Client: The site I want a nanobody to cover is awkward. It mixes acidic side chains with a few basic ones, and only small greasy patches lie between them. A binder has to pair charges correctly and still find something to pack against. The target is a 3'-5' exonuclease from Yersinia, an enzyme that trims nucleic acids from their 3' ends; the sequence may be only one domain of it.

Target sequence: MNNLMIDIETLSQQQNAAIATIAAAFFDPTSGEVGAKFYARLDWEEDIKKGGHFSPNTIKWWLRQSSEARAEIVTDNNEHTCVALTDFYDFIIKHKPENFPLYVWAKSPSFDLAIIREAFVRYSISTAVVWKYWDERDVRTVEAIGKMLGILPRAKAKPTHHAMNDVHDQILAVSSVITRINSEFNLPPFGYEEETK

Starting nanobody: QVQLVESGGGLVQAGGSLRLSCAASGFTYGTSTMHWYRQAPGKEREWVAAIQLGSGRTHYADSVKGRFTISRDNAKNTVYLQMNSLKPEDTAVYYCNVREKDEDYETTFYWGQGTQVTVSS

Backbone model:
């Protein structure tokens, strides 16, 4: 699998935001099959001390969320940010394809992926080896197309107060649109190119 | 059962050295991260260092970087904290900690009993 879905929760909307959680899963966008998964709750107090940003508006937003949503980010069940980011880097390197580009998906790359990139810089982790900026993919763009075409429902899945459910919902949305488009254009099945061998 | 036993604490003069040990058993070794924490009287518990047991990568709090070295002996399931150039502010009870995630990504924290380190002026 060469597609990775990422979702984060943060204490700010700025690119140097302190990160509260990282959820990720490898997937096949043509089938919706889910591969290797990663989840970490981060010690965002430590991250703030290291230069992560928090904002009053984001804090007020979290205070208005359910107790279950707040429990996802306010917990002693967390990991130090330097360790969690290194574990995440090692997870990507372990599972990324050797001979194919890694496509990295977020809702939106300008938020989730930019914040992760800044965090990797803050903790001296190189992102240049992991993925290229032109291999970034936007869930919001695919969702907009899917809603315009009547492929995607308007109702969202109810949050279970775990960022991995958001990852799964995003994978389902993306794969539903891609599968339907492939069907509408009568594209050949995956692996139909036997003559190339 | 996860079990963690710290040893190697004691009384030392400023500028001295100590080596702490954490003997560990009962957890999945290859994916775990071992941590050292410390707690001085009247203060909150403070993270000191970590080692990822699979990769061997190490991480340090800024207050100990360059003075402390975390290491592992996988054959003995033991993690070490070599503490050099000790200062009076390093006086604390030192705890080792491991975190184990279940299939739902819920983390259970396991703590040792702690070992006292006292650095005199």
């Amino acid at each position: 699998m060469n597609n990775l879905m990422i979702d984060i929760e943060t204490l700010s909307q700025q690119q140097n935001a302190a990160i509260a959680t990282i959820a990720a899963a490898f997937f096949d966008p043509t089938s919706g099959e889910v591969g290797a998964k990663f989840y970490a709750r981060l010690d965002w107090e430590e991250d703030i001390k290291k230069g992560g940003h928090f904002s009053p508006n984001t804090i007020k937003w979290w205070l208005r969320q359910s107790s279950e949503a707040r429990a996802e980010i306010v917990t002693d069940n967390n990991e130090h940010t330097c360790v969690a980011l290194t574990d995440f880097y090692d997870f990507i390197i372990k599972h990324k394809p050797e001979n194919f580009p890694l496509y990295v998906w977020a809702k939106s790359p300008s938020f989730d992926l930019a914040i992760i990139r800044e965090a990797f810089v803050r903790y001296s982790i190189s992102t240049a080896v992991v993925w290229k900026y032109w291999d970034e993919r936007d869930v919001r763009t695919v969702e907009a197309i899917g809603k315009m075409l009547g492929i995607l429902p308007r109702a969202k899945a109810k949050p279970t107060h775990h960022a991995m459910n958001d990852v799964h919902d995003q994978i389902l949305a993306v794969s539903s649109v891609i599968t339907r488009i492939n069907s509408e254009f009568n594209l050949p099945p995956f692996g139909y190119e036997e003559e190339t061998k | 059962q996860v079990q963690l036993v710290e040893s190697g604490g004691g009384l030392v003069q400023a500028g001295g050295s100590l080596r702490l040990s954490c003997a560990a058993s009962g957890f999945t070794y290859g994916t775990s991260t071992m941590h050292w924490y410390r707690q001085a009287p009247g203060k909150e518990r403070e993270w000191v260092a970590a080692i990822q047991l699979g990769s061997g990568r190490t991480h340090y709090a800024d207050s100990v970087k360059g003075r402390f070295t975390i290491s592992r002996d996988n054959a003995k399931n033991t993690v070490y904290l070599q503490m050099n150039s000790l200062k009076p502010e390093d006086t604390a009870v030192y705890y080792c900690n491991v975190r184990e995630k279940d299939e739902d990504y819920e983390t259970t924290f396991y703590w040792g009993q702690g070992t006292q380190v006292t650095v005199s002026s």

Consultant: One caution first: the structures and the verdicts here all come from computation on the modelled interface, and nothing has been measured. On the target, Glu79, Asp87 and Asp90 supply negative charge, Lys37, Arg41 and Lys50 supply positive charge, and Cys82, Val83 and Tyr39 offer packing surface. The nanobody meets them mainly with CDR2 and CDR3.

Client: Start in CDR1. Thr33 of the binder only grazes the target's Glu79 and Val83. Would the T33I variant be a stronger or a weaker candidate for binding the target?

Consultant: Neither; it is predicted to be equivalent, so the starting design stays the best design so far. Ile33 now packs on the target's Val83 and Asp87. Elsewhere, binder Arg99 gains a salt bridge with Asp87 but loses its hydrogen bond to the backbone of Asn78, and binder His35 loses its hydrogen bond to Glu79. The extra greasy contact is probably offset by those polar losses.

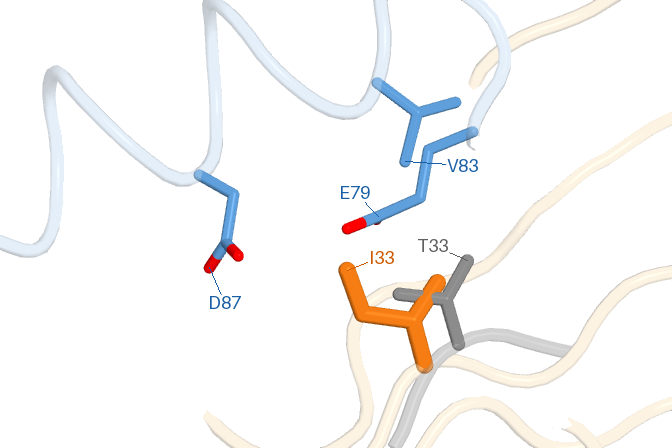
T33I, with the old side chain in gray, the new one in orange and the target's Glu79, Val83 and Asp87 in blue. Here and below, any dashes link polar atoms that lie close in one sampled model; some don't hold up in repeat predictions, and the text doesn't count them.

Client: Next, CDR3. Arg99 of the binder forms a salt bridge with the target's Glu79 and a hydrogen bond to the backbone of Asn78. Does R99F retain, exceed or fall short of the binding of the best design so far?

Consultant: It falls short of it, by prediction, and is not kept. Phe99 still packs on Glu79, but it has no charge to offer. Binder Lys101 picks up a salt bridge with Glu79, yet the hydrogen bonds from His35 to Glu79 and from Tyr37 to His80 disappear. The likely reason is that an aromatic ring is a poor replacement for a positive charge facing an acid.

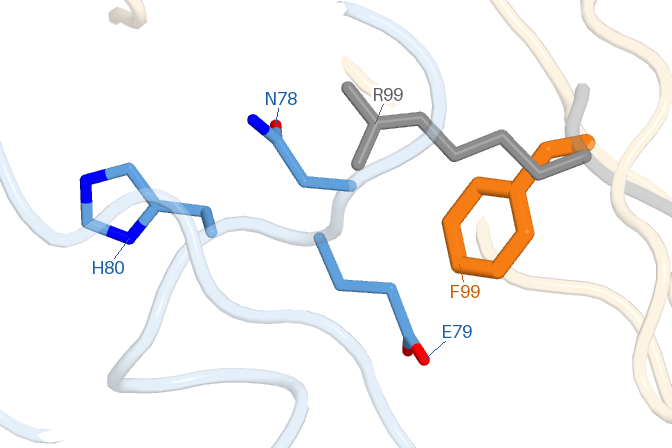
R99F, drawn with the target's Asn78, Glu79 and His80.

Client: In CDR2, binder His59 packs on the target's Cys82, Val83 and Thr86. Is H59T likely to make the binder stickier toward the target?

Consultant: No, it is likely much less sticky; the mutant is predicted to be far worse and is dropped. The model no longer places the complex with any confidence, so there are no new contacts worth reading. Threonine is much smaller than histidine and has no ring, so it probably leaves that patch poorly covered.

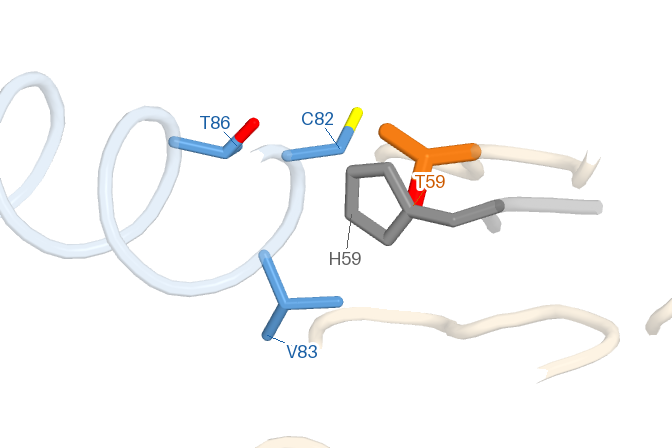
H59T, drawn with the target's Cys82, Val83 and Thr86.

Client: Also in CDR2, Gly54 makes no steady contact with the target. Would the G54M variant be a stronger or a weaker candidate?

Consultant: Stronger, by prediction, so G54M is carried forward as the best design so far. The contacts don't explain it: Met54 has no steady target contact either, and binder His35 even loses its hydrogen bond to Glu79. Any benefit must be indirect, and I would leave the cause open.

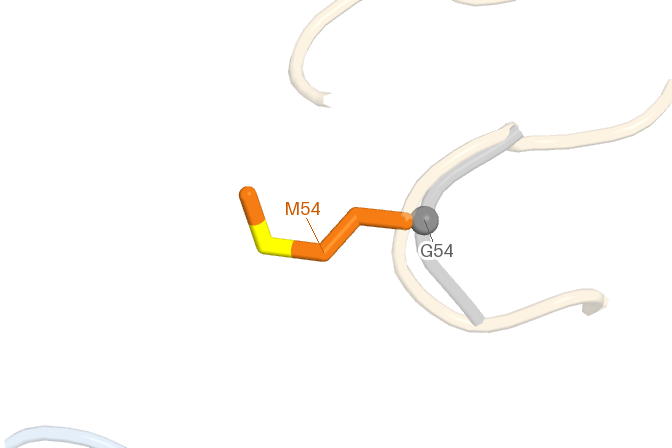
G54M, where no target residue lies close enough to be drawn.

Client: Building on that, take Tyr105 in CDR3. Its side chain packs on the target's Tyr39 and Met164, and its backbone hydrogen-bonds to Arg41. Does Y105G retain, exceed or fall short of the best design so far?

Consultant: It is predicted to fall short, so the G54M design stands. Gly105 makes only slight contact with the target's Tyr39. Removing the whole aromatic side chain probably costs packing that nothing else replaces here.

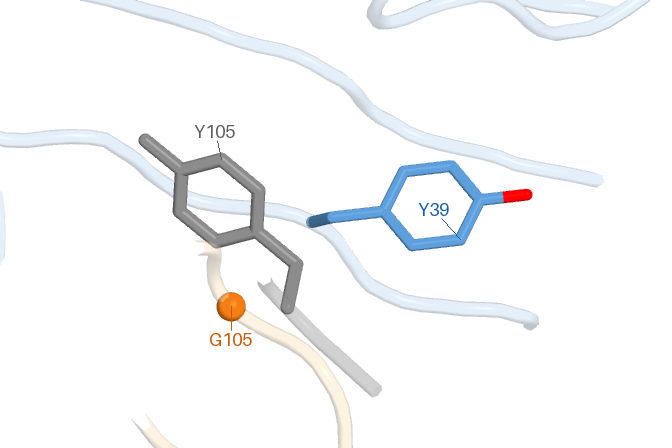
Y105G, with the old binder laid onto the new pose and the target's Tyr39 drawn.

Client: Now a double mutant, R99L/E106P. Binder Arg99 packs on and salt-bridges the target's Glu79, while binder Glu106 salt-bridges Arg41. Is the pair likely to make the binder stickier?

Consultant: No, likely far less sticky, so the predictions rule it out. Leu99 still packs on Glu79 and Pro106 packs on Tyr39, but both original salt bridges are gone. Lys101 turns to Glu79 and gives up its hydrogen bond to the backbone of Tyr39. Losing two charge pairs at once is a plausible reason, though this mutant cannot say which mutation hurts more.

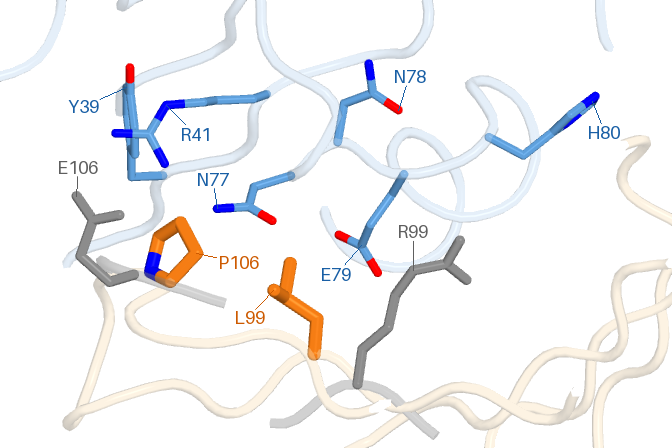
R99L/E106P, drawn with the target's Tyr39, Arg41, Asn77, Asn78, Glu79 and His80.

Client: Back to CDR2, where binder Arg57 packs on the target's Thr86 and Asp90 and forms a salt bridge with Asp90. Would R57Y be a stronger or a weaker candidate?

Consultant: Weaker, by prediction, and it is set aside. Tyr57 keeps the packing on Thr86 but loses Asp90 altogether, and neighbouring Gln52 shifts its packing from Val83 to Thr86. Tyrosine is large enough to fill space, but it carries no positive charge to answer the aspartate, which is probably what counts.

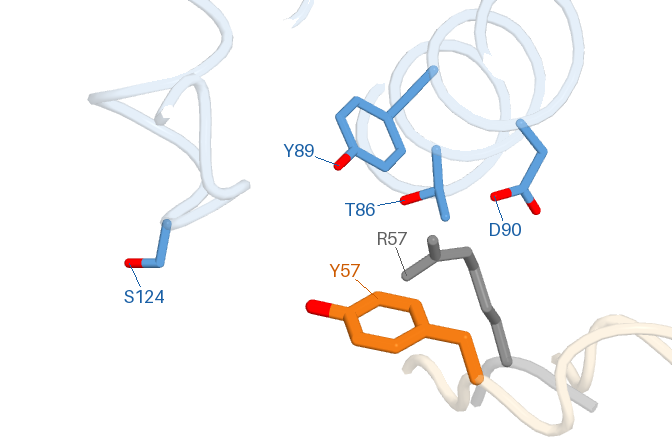
R57Y, drawn with the target's Thr86, Tyr89, Asp90 and Ser124.

Client: Thr107 in CDR3 hydrogen-bonds to the target's Asn77. Does T107I retain, exceed or fall short of the best design so far?

Consultant: It is expected to retain it, no more, so the best design so far is unchanged. Ile107 packs on Asn77, Asn78 and Glu79, and its backbone hydrogen-bonds to Asn77. The added packing is against polar and charged residues, which may be why the larger greasy side chain brings no net gain.

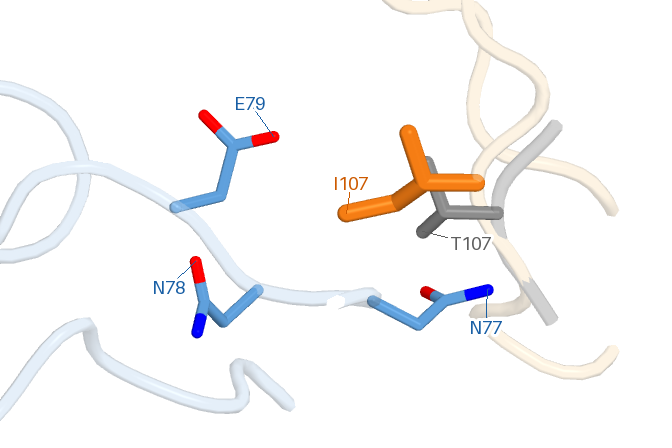
T107I, drawn with the target's Asn77, Asn78 and Glu79.

Client: Take two neighbours together, E106Y/T107S. Binder Glu106 has its salt bridge with the target's Arg41, and Thr107 has its hydrogen bond to Asn77. Is this likely to make the binder stickier?

Consultant: Yes, likely stickier, and the double mutant becomes the best design so far, on top of G54M. Tyr106 packs on the target's Arg41 and hydrogen-bonds to Glu72, while the backbone of Ser107 hydrogen-bonds to Asn77. A tyrosine can lie against an arginine and still offer a polar group to an acid, which may outweigh the lost salt bridge. The two mutations came together, so the credit can't be divided.

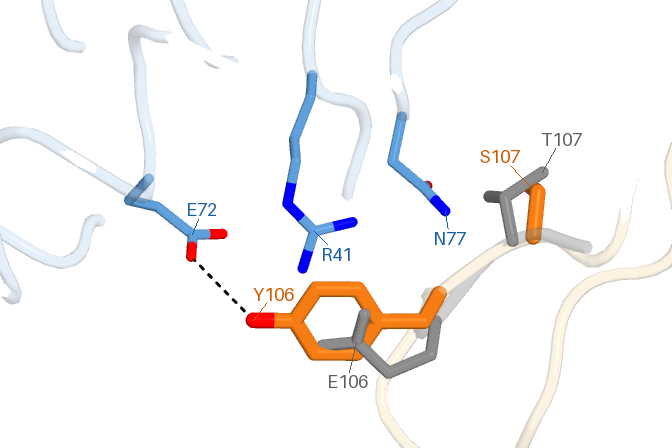
E106Y/T107S, drawn with the target's Arg41, Glu72 and Asn77.

Client: From there, S32T/K101R. Binder Ser32 in CDR1 has no steady contact with the target; Lys101 in CDR3 hydrogen-bonds to the backbone of Tyr39. Would this mutant be a stronger or a weaker candidate?

Consultant: Weaker, and by a wide margin in the predictions; it is not carried forward. Thr32 still touches nothing steadily. Arg101 keeps the bond to the backbone of Tyr39, packs on Phe38 and adds salt bridges with Glu79 and Asp87. Yet the whole pose shifts, and Tyr105 loses its backbone hydrogen bond to Arg41. Perhaps the bulkier arginine disturbs its surroundings, but this pair alone cannot show which mutation is to blame.

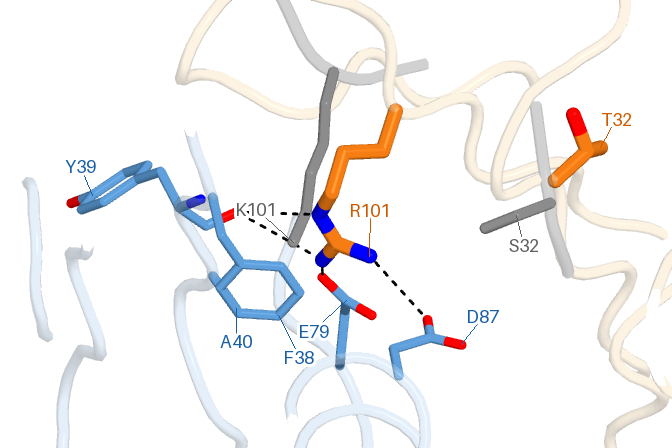
S32T/K101R, with the old binder laid onto the new pose and the target's Phe38, Tyr39, Ala40, Glu79 and Asp87 drawn.

Client: Keep S32T, but join it to Y105G instead. Ser32 is still without a steady contact, and Tyr105 still packs on the target's Tyr39 and Met164, with its backbone bonded to Arg41. Does S32T/Y105G retain, exceed or fall short of the best design so far?

Consultant: It falls far short, by prediction, and is rejected. Thr32 gains no steady contact and Gly105 only brushes Tyr39. Binder Asp104 finds a salt bridge with Lys37, but Tyr106 loses its hydrogen bond to Glu72. Lost aromatic packing is one possible cause; what Thr32 contributes is not visible in the contacts.

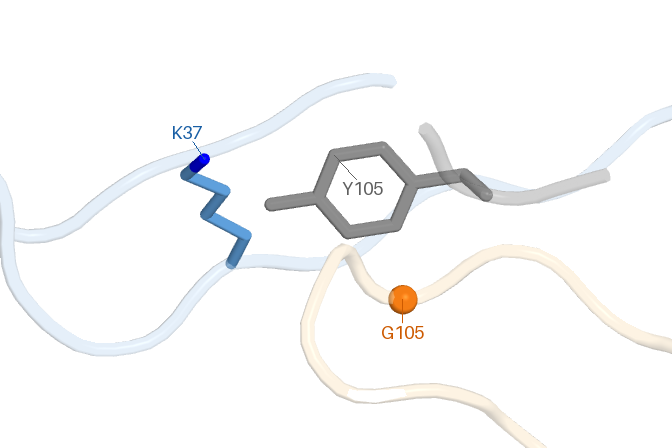
The Y105G part of S32T/Y105G, with the old binder laid onto the new pose and the target's Lys37 drawn.

Client: And K101R/Y105G, with Ser32 left alone? The old contacts are the ones we have just covered: Lys101 to the backbone of Tyr39, and Tyr105 to Tyr39, Met164 and Arg41. Is it likely to be stickier?

Consultant: No, likely unchanged, so the best design so far keeps its place. The pose shifts again. Arg101 holds the backbone of Tyr39, packs on Phe38 and salt-bridges Asp87, while Gly105 forms a backbone-to-backbone hydrogen bond with Tyr39. One reading is that glycine leaves room for the larger arginine.

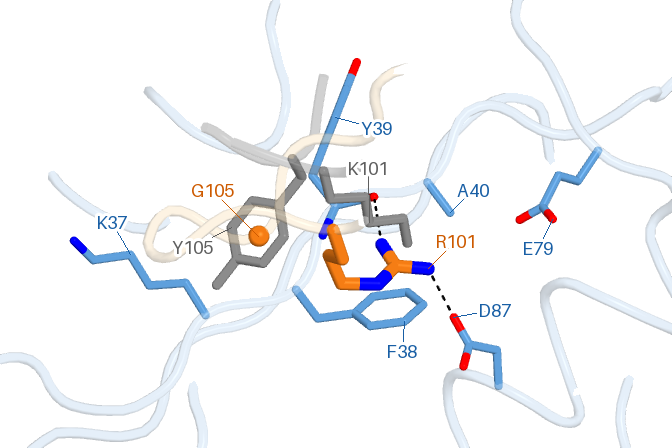
K101R/Y105G, with the old binder laid onto the new pose and the target's Lys37, Phe38, Tyr39, Ala40, Glu79 and Asp87 drawn.

Client: Then Y105G by itself, in this newer background, where Tyr105 makes the same contacts as before. Stronger or weaker?

Consultant: Neither; it is predicted to be equivalent, and nothing changes hands. Gly105 again pairs backbone to backbone with Tyr39. His35 regains its hydrogen bond to Glu79 and packs on Val83, while Tyr106 loses both Arg41 and Glu72. Those gains may offset the losses. Since Y105G alone is tolerated here, adding S32T appears to be what made the earlier pair so poor, though no contact shows why.

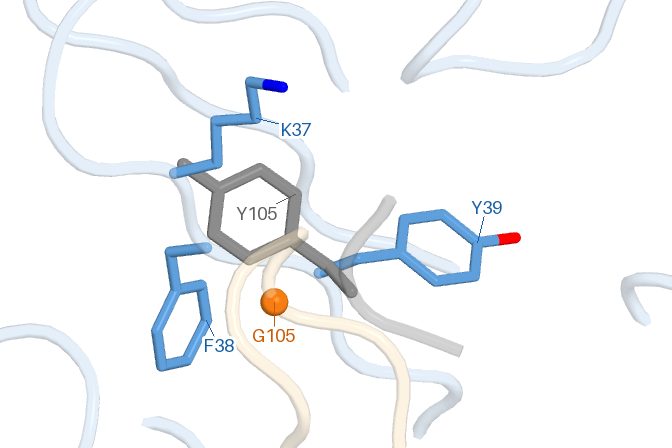
Y105G in the newer background, with the old binder laid onto the new pose and the target's Lys37, Phe38 and Tyr39 drawn.

Client: K101R alone, then, with Tyr105 kept. Lys101 has its hydrogen bond to the backbone of the target's Tyr39. Does the mutant retain, exceed or fall short of the best design so far?

Consultant: It falls far short in the predictions, and Lys101 stays. Arg101 keeps that hydrogen bond, packs on Phe38 and salt-bridges both Glu79 and Asp87, so it gains contacts and still loses. Gln52 no longer packs on Val83, and the backbone of Tyr105 lets go of Arg41. Crowding between Arg101 and Tyr105 would fit this, as well as the milder result with Gly105, but it remains an inference.

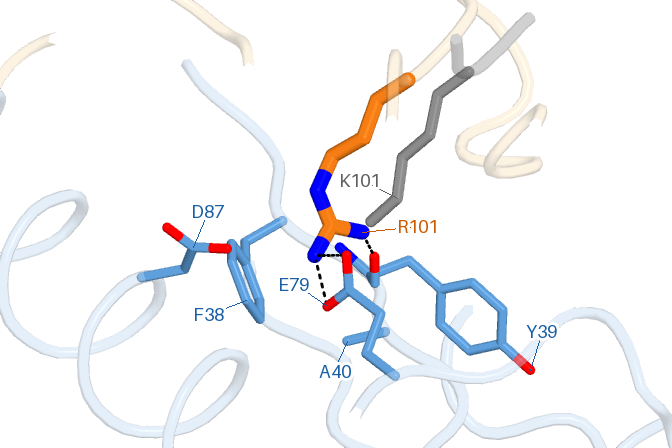
K101R, drawn with the target's Phe38, Tyr39, Ala40, Glu79 and Asp87.

Client: Last for CDR3, R99T/Y106D. Binder Arg99 holds Glu79 and the backbone of Asn78; Tyr106 packs on Arg41 and hydrogen-bonds to Glu72. Is this likely to be stickier?

Consultant: No, likely far less sticky, so it is discarded. Thr99 has no steady contact with the target. Asp106 does form a salt bridge with Arg41 and a hydrogen bond to Asn77, and Lys101 moves to Glu79. That evidently isn't enough, probably because the short, uncharged threonine can't replace Arg99, though the change at 106 may share the blame.

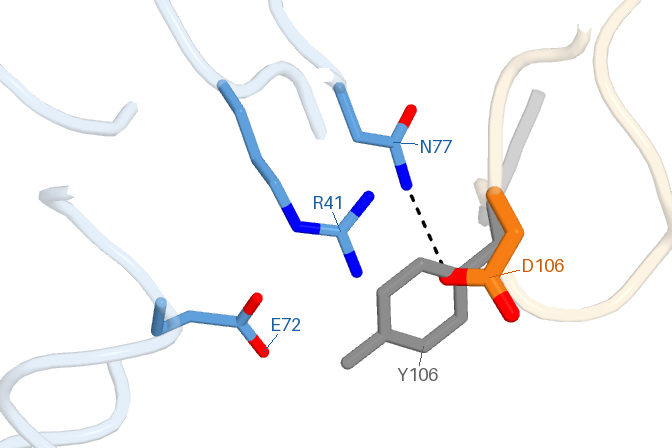
The Y106D part of R99T/Y106D, drawn with the target's Arg41, Glu72 and Asn77.

Client: So which design comes out on top?

Consultant: The one carrying G54M/E106Y/T107S, predicted to be far better than the starting nanobody.

Final nanobody: QVQLVESGGGLVQAGGSLRLSCAASGFTYGTSTMHWYRQAPGKEREWVAAIQLMSGRTHYADSVKGRFTISRDNAKNTVYLQMNSLKPEDTAVYYCNVREKDEDYYSTFYWGQGTQVTVSS

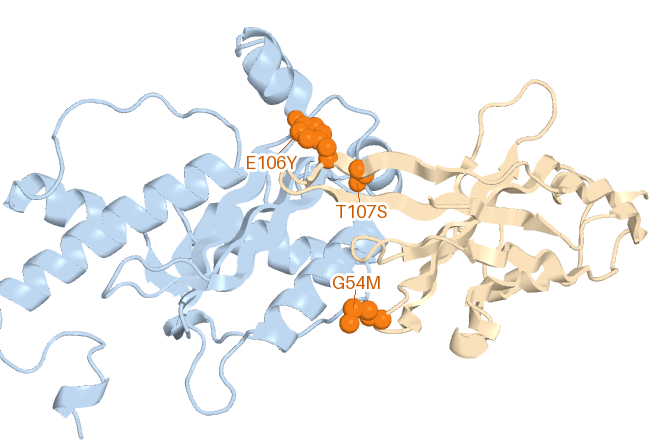
The whole final complex, with the target in pale blue, the binder in pale orange, and the side chains that differ from the start as orange spheres.

Client: What does this target want from a binder?

Consultant: The predictions favor positive charge where the target is acidic. Arg99 answers Glu79, and every replacement tried there did worse, though two of the three came with a second mutation. Arg57 answers Asp90, and a neutral tyrosine did not make up for it. His59 should stay broad enough to cover Cys82, Val83 and Thr86; threonine was too little.

Lys101 suits the backbone of Tyr39. Avoid arginine there while Tyr105 is present, even though it adds salt bridges: more contacts did not mean a better prediction. Tyr105 itself depends on context, since glycine was worse in the earlier background and equivalent in the later one.

At 106, tyrosine beside Arg41 and Glu72 looks favorable, with the doubt that it arrived together with Ser107. Position 107 seems tolerant, as isoleucine made no difference. Met54 helped without touching the target, and Ile33 was neutral. Leave Ser32 alone: threonine there brought no contact, and adding it to Y105G turned an equivalent design into a far worse one.